The target is an RNA polymerase sigma factor of the Sigma-70 family, from Bacillaceae.

Target sequence: MEDGKREVYMEEELQWINKVLSGNKQVYAQIINKYKDPLYATILRMTRNQQDAADLVQEAFIKVYHQLGKFDGKGSFSSWIYRVAINHCMDEFRKKRHKTIENEMR

Starting nanobody, numbered sequentially along the chain: QVQLVESGGGLVQAGGSLRLSCAASGITFSSYAMAWYRQDPGKQRALVARIVPAGTTFYDDSVKGRFTISRDNAKNTVHLQMNSLKPEDTAVYYCNAYNYARGVSYWGQGTQVTVSS

This is the structural model for those sequences.
Amino acid sequence: MEDGKREVYMEEELQWINKVLSGNKQVYAQIINKYKDPLYATILRMTRNQQDAADLVQEAFIKVYHQLGKFDGKGSFSSWIYRVAINHCMDEFRKKRHKTIENEMR
Amino acid sequence: QVQLVESGGGLVQAGGSLRLSCAASGITFSSYAMAWYRQDPGKQRALVARIVPAGTTFYDDSVKGRFTISRDNAKNTVHLQMNSLKPEDTAVYYCNAYNYARGVSYWGQGTQVTVSS
Repeated sequence: MEDGKREVYMEEELQWINKVLSGNKQVYAQIINKYKDPLYATILRMTRNQQDAADLVQEAFIKVYHQLGKFDGKGSFSSWIYRVAINHCMDEFRKKRHKTIENEMR
Repeated sequence: QVQLVESGGGLVQAGGSLRLSCAASGITFSSYAMAWYRQDPGKQRALVARIVPAGTTFYDDSVKGRFTISRDNAKNTVHLQMNSLKPEDTAVYYCNAYNYARGVSYWGQGTQVTVSS
């Protein structure tokens, strides 16, 4: 009984991904709605700033949209979307650190 | 019953071009995202390019502007046009078919691409 069951949200996510990639771009809102609050909470802990976190979440979903077809079903979509989002945040933090260091060395 | 058969690999000089082809049978081709992956010795297969049923394409950053993926739904084929080839492009290239709605993936046997300097 348990062996024949797939996780409902994973199958639902595959249908959302399929529809977005097949041209129904409005379905992307379902992915945003599912992941926006947990991603915001994670990113807020990293930034300690509500506006920065909100901006980064918005930017992350733009990246996820443009990379969506790179998800190939290996591992969970949850792991994949978090990786894309966190990598974006780390890249932006590195950019800010480099600018701060350059300004202080002047 | 599902078969993906790659062709078009071979040896080419740096700066040259190759066109890889993959003929698919046993699937409803128009419903599958088609892709090319590469495998370097000792590494996992890495996505090179994908074309989804709606025609949108996705590329690894290292090949953007040099490689073009395309599909012909009437012939059940996917192609990878590889221009401005570099020795770093040397790998076994695999055709992949993935159905996002079903979560099902199929692989070809691979074709060797070798780029000499």

Every structure and binding outcome here is a computed prediction, not a measurement.

## Step 1: Positions 50, 58 and 103

The binder's R50 hydrogen-bonds to the backbone of the target's G69, F58 rests against the target's L21, H66, Q67 and G69, and G103 makes no lasting contact. Is binding preserved with R50→K, F58→L and G103→Y together?

No, predicted binding is greatly reduced, and no reliable pose emerges. The three replacements share the blame in unknown proportions.

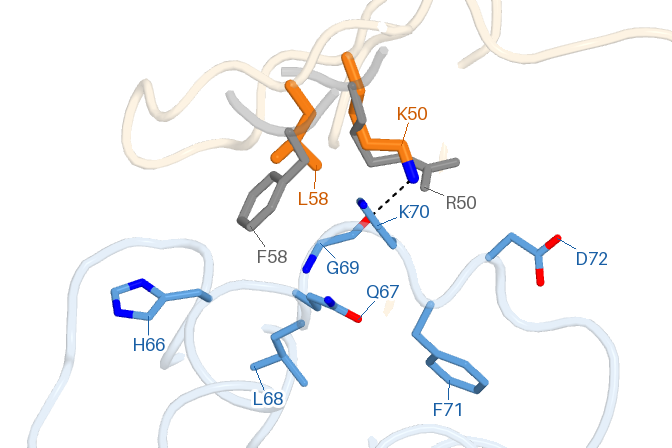
F58→L and R50→K near target residues H66 to D72, with old side chains gray, new ones orange and the target blue. These views use one predicted model apiece and draw its polar contacts as dashes; a bond that most other predictions lack is treated as absent in the text.

## Step 2: Position 100

In CDR3, Y100 nestles against the target's I17, N18, L21 and F71 and hydrogen-bonds to the backbone of G69 and F71. Consider Y100→F. Does it raise, lower or preserve binding?

It sharply lowers predicted binding, leaving the pose uncertain. Phenylalanine lacks only the hydroxyl, which suggests that those hydrogen bonds matter.

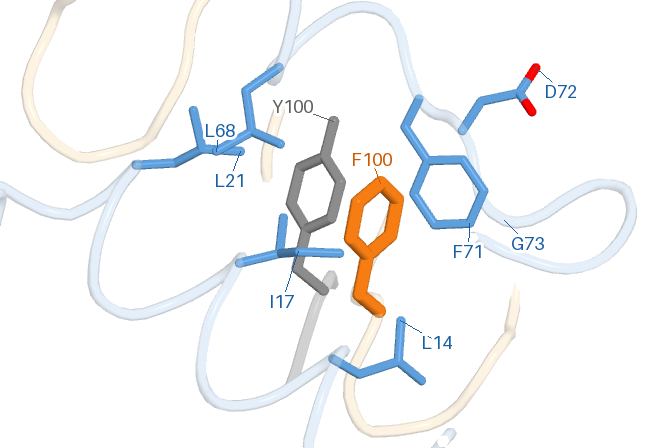
Y100→F overlaid on the earlier pose, near the target's I17, L21 and F71.

## Step 3: Position 100

Suppose Y100→K replaced the same ring and its hydrogen bonds. What would happen to binding?

It would probably weaken greatly, and no convincing complex forms. A flexible, charged chain likely sits poorly among the target's nonpolar I17, L21 and F71.

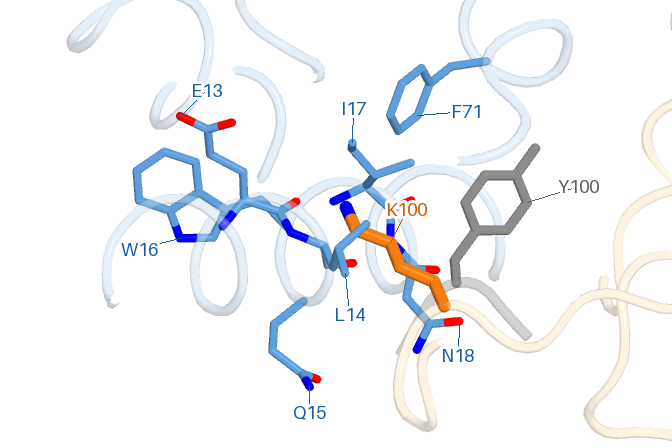
Y100→K overlaid on the earlier pose, near the target's I17, N18 and F71.

## Step 4: Position 54

A54, in CDR2, touches the target's S22. Does A54→D impair binding?

No, it improves predicted binding and gives a new running best. D54 contacts the target's L21, S22 and G23, forms a backbone-to-backbone hydrogen bond with L21, and hydrogen-bonds to the G23 backbone. Aspartate probably suits this helix end because it can accept a bond from exposed backbone.

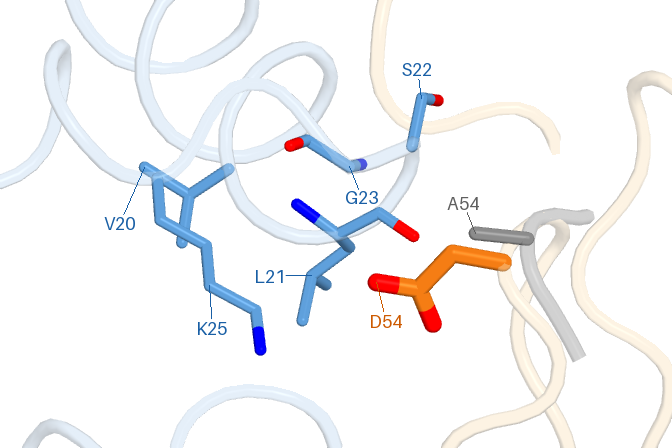
A54→D beside the target's L21, S22, G23 and K25.

## Step 5: Position 52

V52 leans on the target's L21. Does V52→Y gain or lose affinity compared with the running best?

It loses much of its predicted affinity, with no dependable pose. The large ring may not fit beside L21.

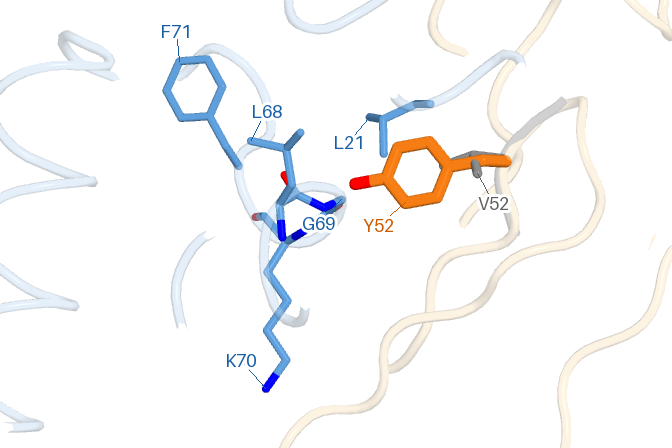
V52→Y overlaid on the earlier pose, near the target's L21 and G69.

## Step 6: Position 100

Y100 still lies against the target's I17, N18, L21 and F71. Is binding preserved with Y100→L?

No, modelled binding falls steeply and the placement becomes doubtful. Leucine is hydrophobic but cannot reach or bond to the target's backbone as tyrosine does, which may explain the loss.

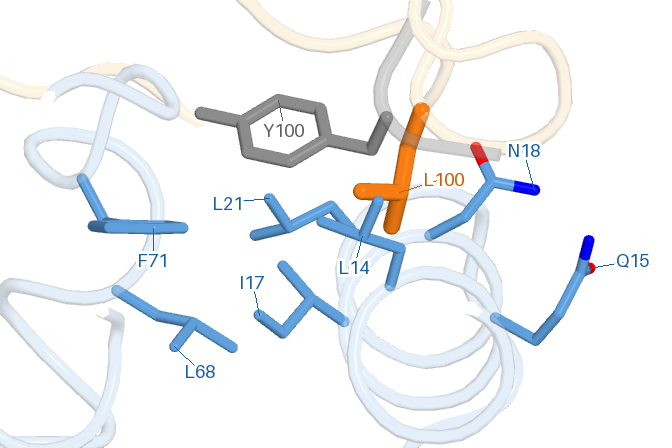
Y100→L overlaid on the earlier pose, near the target's I17, L21 and F71.

## Step 7: Position 58

Consider F58→Y, at the ring covering the target's L21, H66, Q67 and G69. Does it raise, lower or preserve binding?

It raises predicted binding, and Y58 joins D54 in the running best. The ring keeps H66, Q67 and G69 and trades L21 for K70. A hydroxyl may suit this polar surface, though no new hydrogen bond explains the gain.

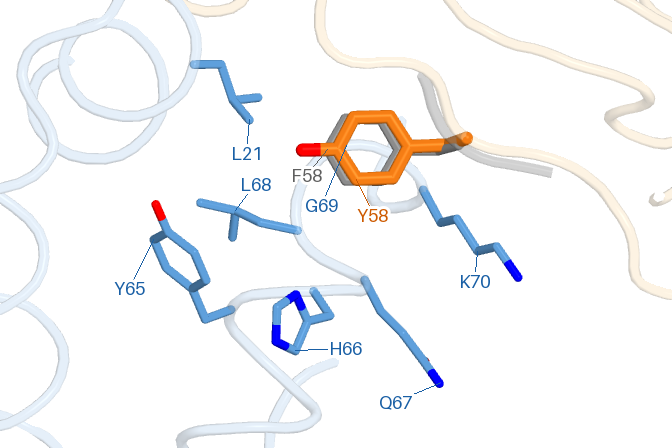
F58→Y beside the target's L21, H66, Q67, G69 and K70.

## Step 8: Position 52

Suppose V52→A shortened the side chain touching the target's L21. What would happen to binding?

It would probably weaken a great deal, and the pose is unresolved. In this setting, losing two methyl groups may loosen the fit against L21.

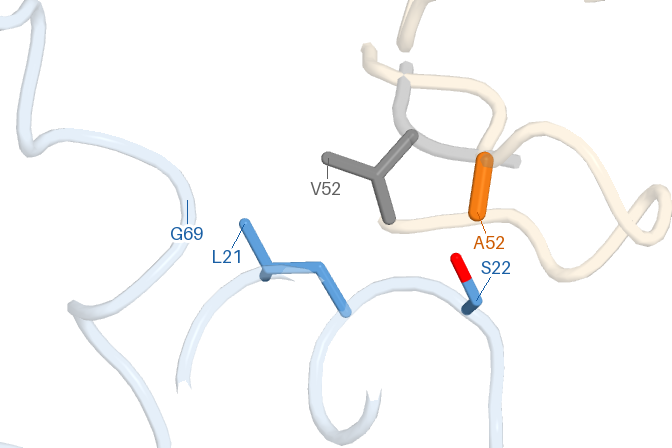
V52→A near the target's L21, S22 and G69.

## Step 9: Position 98

Y98, in CDR3, lies against the target's D72. Does Y98→F impair binding?

No, predicted binding is left about the same, and the running best keeps Y98. F98 touches the target's D72 and G73, so the ring seems sufficient here without a hydroxyl.

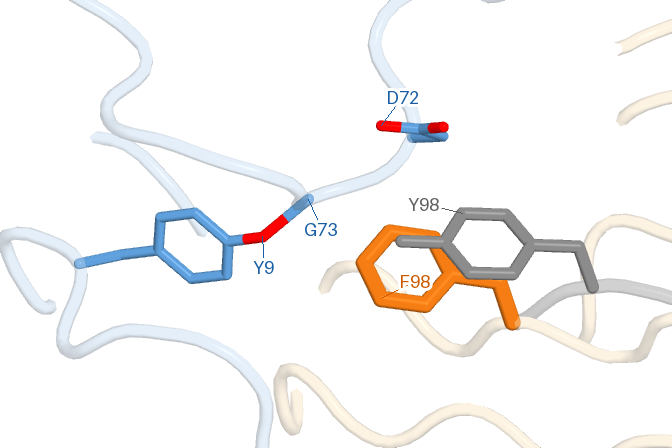
Y98→F beside the target's D72 and G73.

## Step 10: Position 58

Y58 spans the target's H66, Q67, G69 and K70. Does Y58→G gain or lose affinity?

It loses heavily in predicted affinity, and the binder finds no settled position. Glycine removes the whole ring, probably leaving this surface uncovered.

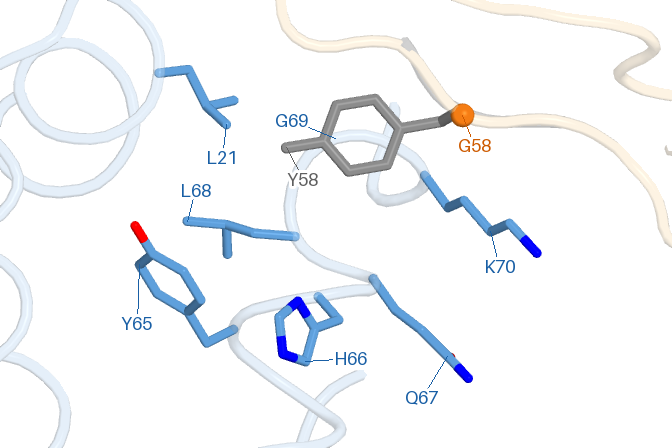
Y58→G overlaid on the earlier pose, near the target's H66, Q67, G69 and K70.

## Step 11: Positions 50, 53 and 100

R50 bonds to the target's G69, P53 touches its S22, and Y100 bonds to its G69 and F71. Is binding preserved with R50→Y, P53→I and Y100→T?

No, computed binding is far weaker, with no trustworthy pose. Losing Y100 could be enough, but the three effects cannot be separated.

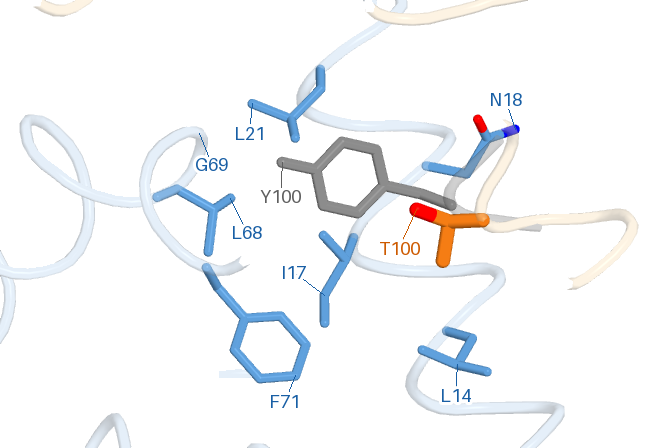
Y100→T overlaid on the earlier pose, near the target's I17, L21, G69 and F71.

## Step 12: Position 100

Consider Y100→L now that Y58 is present, again removing the bonds to the target's G69 and F71. Does it raise, lower or preserve binding?

It lowers predicted binding severely, and the pose is again unclear. The gain at position 58 apparently cannot compensate.

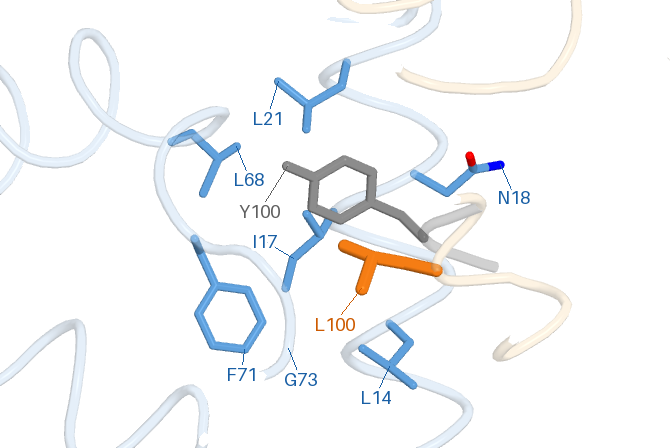
Y100→L overlaid on the earlier pose, near the target's N18, L21 and F71.

## Step 13: Position 100

Suppose Y100→F were introduced alongside D54 and Y58, keeping a ring where tyrosine meets the target's I17, N18, L21 and F71. What would happen?

Binding would likely weaken greatly. This time there is a pose to inspect: F100 keeps those contacts but loses the hydrogen bonds to the target's G69 and F71. That points to the hydroxyl as the missing piece.

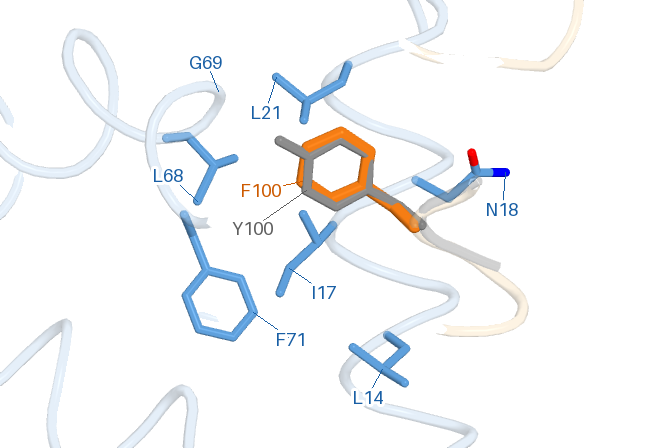
Y100→F among the target's I17, N18, L21, G69 and F71.

## Step 14: Positions 52, 53 and 98

V52 touches the target's L21, P53 its S22, and Y98 its D72. Do V52→A, P53→Q and Y98→F together impair binding?

No, predicted binding improves, and all three enter the running best. A52 still touches the target's L21, Q53 hydrogen-bonds to its N18 and S22, and F98 meets its D72 and G73. Elsewhere, Y58 loses contact with the target's K70.

Since V52→A alone fared badly and Y98→F alone changed little, the new glutamine bonds are a plausible explanation. But P53→Q is not tested alone, so the credit belongs to the combination.

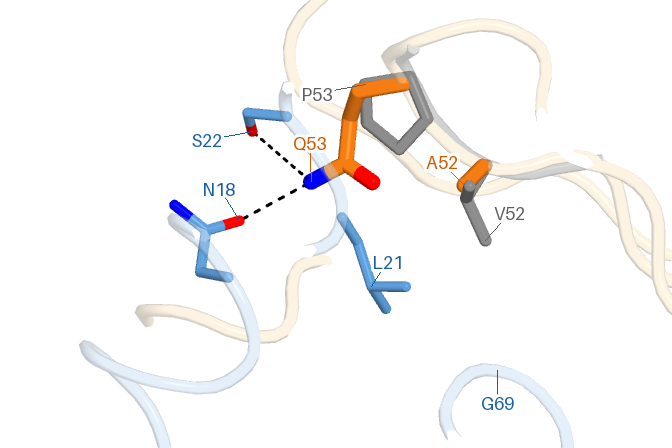
P53→Q and V52→A beside the target's N18, L21 and S22.

## Step 15: Position 100

With Q53 in place, Y100 still bonds to the target's G69 and F71. Does Y100→F gain or lose affinity here?

It loses a great deal of predicted affinity and yields no firm pose. The added CDR2 bonds do not appear to substitute for the hydroxyl.

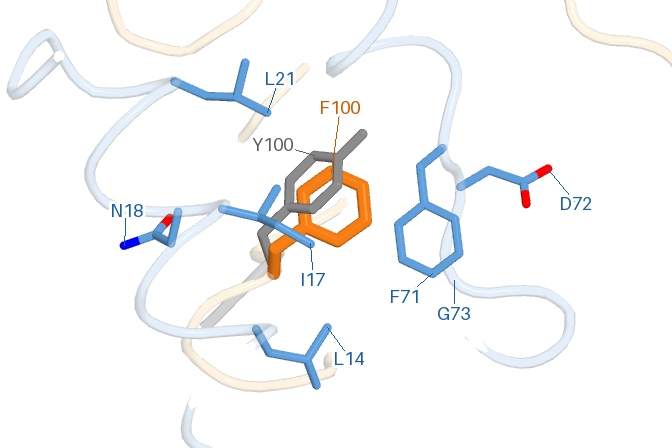
Y100→F overlaid on the earlier pose, near the target's I17, N18, L21 and F71.

## Step 16: Positions 52, 54 and 58

In the running best, A52 touches the target's L21, D54 grips its L21 to G23 and forms a salt bridge with its K25, and Y58 covers its L21, H66, Q67 and G69. Is binding preserved with A52→V, D54→S and Y58→F?

No, predicted binding is reduced. V52 and F58 keep the same partners. S54 bonds to the target's L21 backbone and touches S22, but loses G23 and K25. Those losses may contribute, although none of the replacements is isolated.

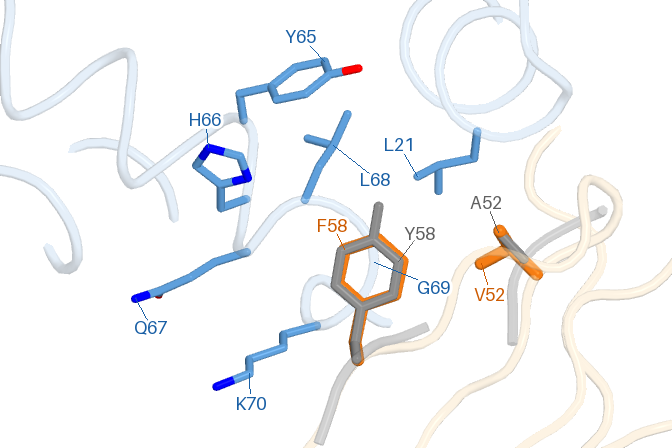
Y58→F and A52→V near the target's L21, H66, Q67 and G69.

## Step 17: Position 101

A101 bonds through its backbone to the target's Q15 and touches its N18. Consider A101→M. Does it raise, lower or preserve binding?

It lowers predicted binding drastically, with no credible pose. A long side chain may crowd the target's helix and push the binder's backbone out of bonding range.

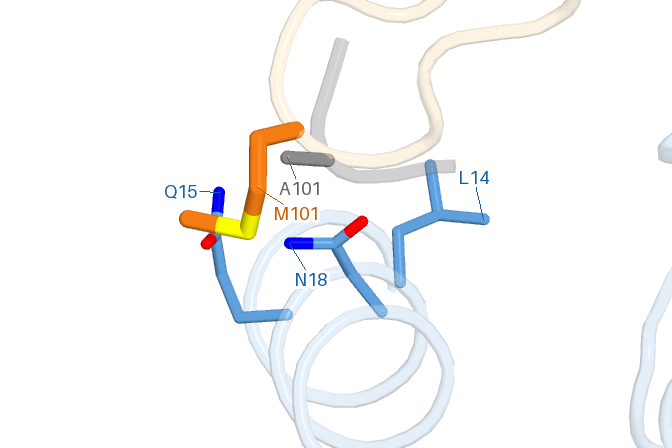
A101→M overlaid on the earlier pose, near the target's L14, Q15 and N18.

## Step 18: Position 100

Suppose Y100→I put a branched side chain against the target's I17, N18, L21 and F71. What would happen to binding?

It would probably be far weaker, and the arrangement is uncertain. Like leucine, isoleucine offers neither the ring nor the hydroxyl this site seems to need.

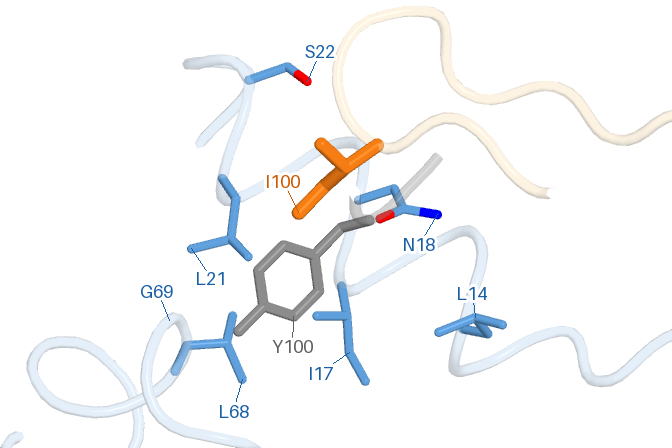
Y100→I near the target's I17, N18, L21 and G69.

## Step 19: Position 50

R50 touches the target's G69 and hydrogen-bonds to its backbone. Does R50→S impair binding?

Yes, predicted binding is badly impaired, and no pose stands out. Serine is probably too short to reach G69.

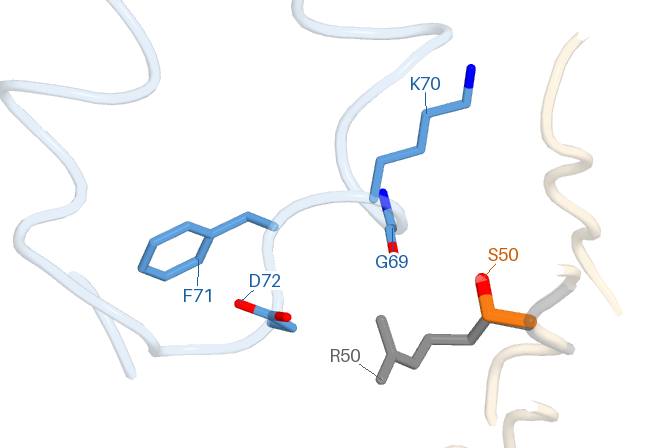
R50→S overlaid on the earlier pose, near the target's G69 and K70.

## What the target wants

The overall best comes from step 14 and carries V52→A, P53→Q, A54→D, F58→Y and Y98→F. Its predicted binding is far better than the starting design's, with moderate confidence in the modelled interface.

Final sequence: QVQLVESGGGLVQAGGSLRLSCAASGITFSSYAMAWYRQDPGKQRALVARIAQDGTTYYDDSVKGRFTISRDNAKNTVHLQMNSLKPEDTAVYYCNAFNYARGVSYWGQGTQVTVSS

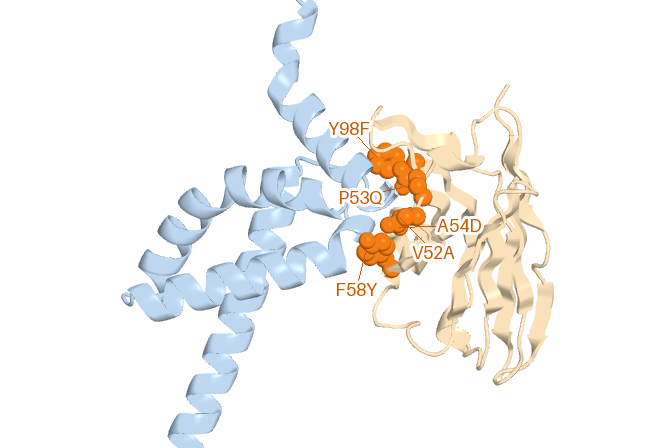
The final complex, with the target pale blue, the binder pale orange and the side chains that differ from the start as orange spheres.

Above all, the predictions favor tyrosine at binder position 100, with its ring against the target's I17, N18, L21 and F71 and its hydroxyl available to the G69 and F71 backbone. They also favor arginine at 50 to reach the target's G69, and an aromatic ring at 58, preferably tyrosine, over its H66 and Q67.

At the target's helix end, they favor aspartate at binder position 54 near G23 and K25, and glutamine at 53 facing N18 and S22. Position 52 does best small: alanine works in the company of Q53 and F98, but valine is preferred without them. Position 98 accepts either tyrosine or phenylalanine. The framework contacts, Y37 with the target's D72 and L47, Y59 and D61 with its K70, remain untested.

The predictions argue against bulk at 52 or 101, stripping the side chain at 50 or 58, and every replacement tried for Y100.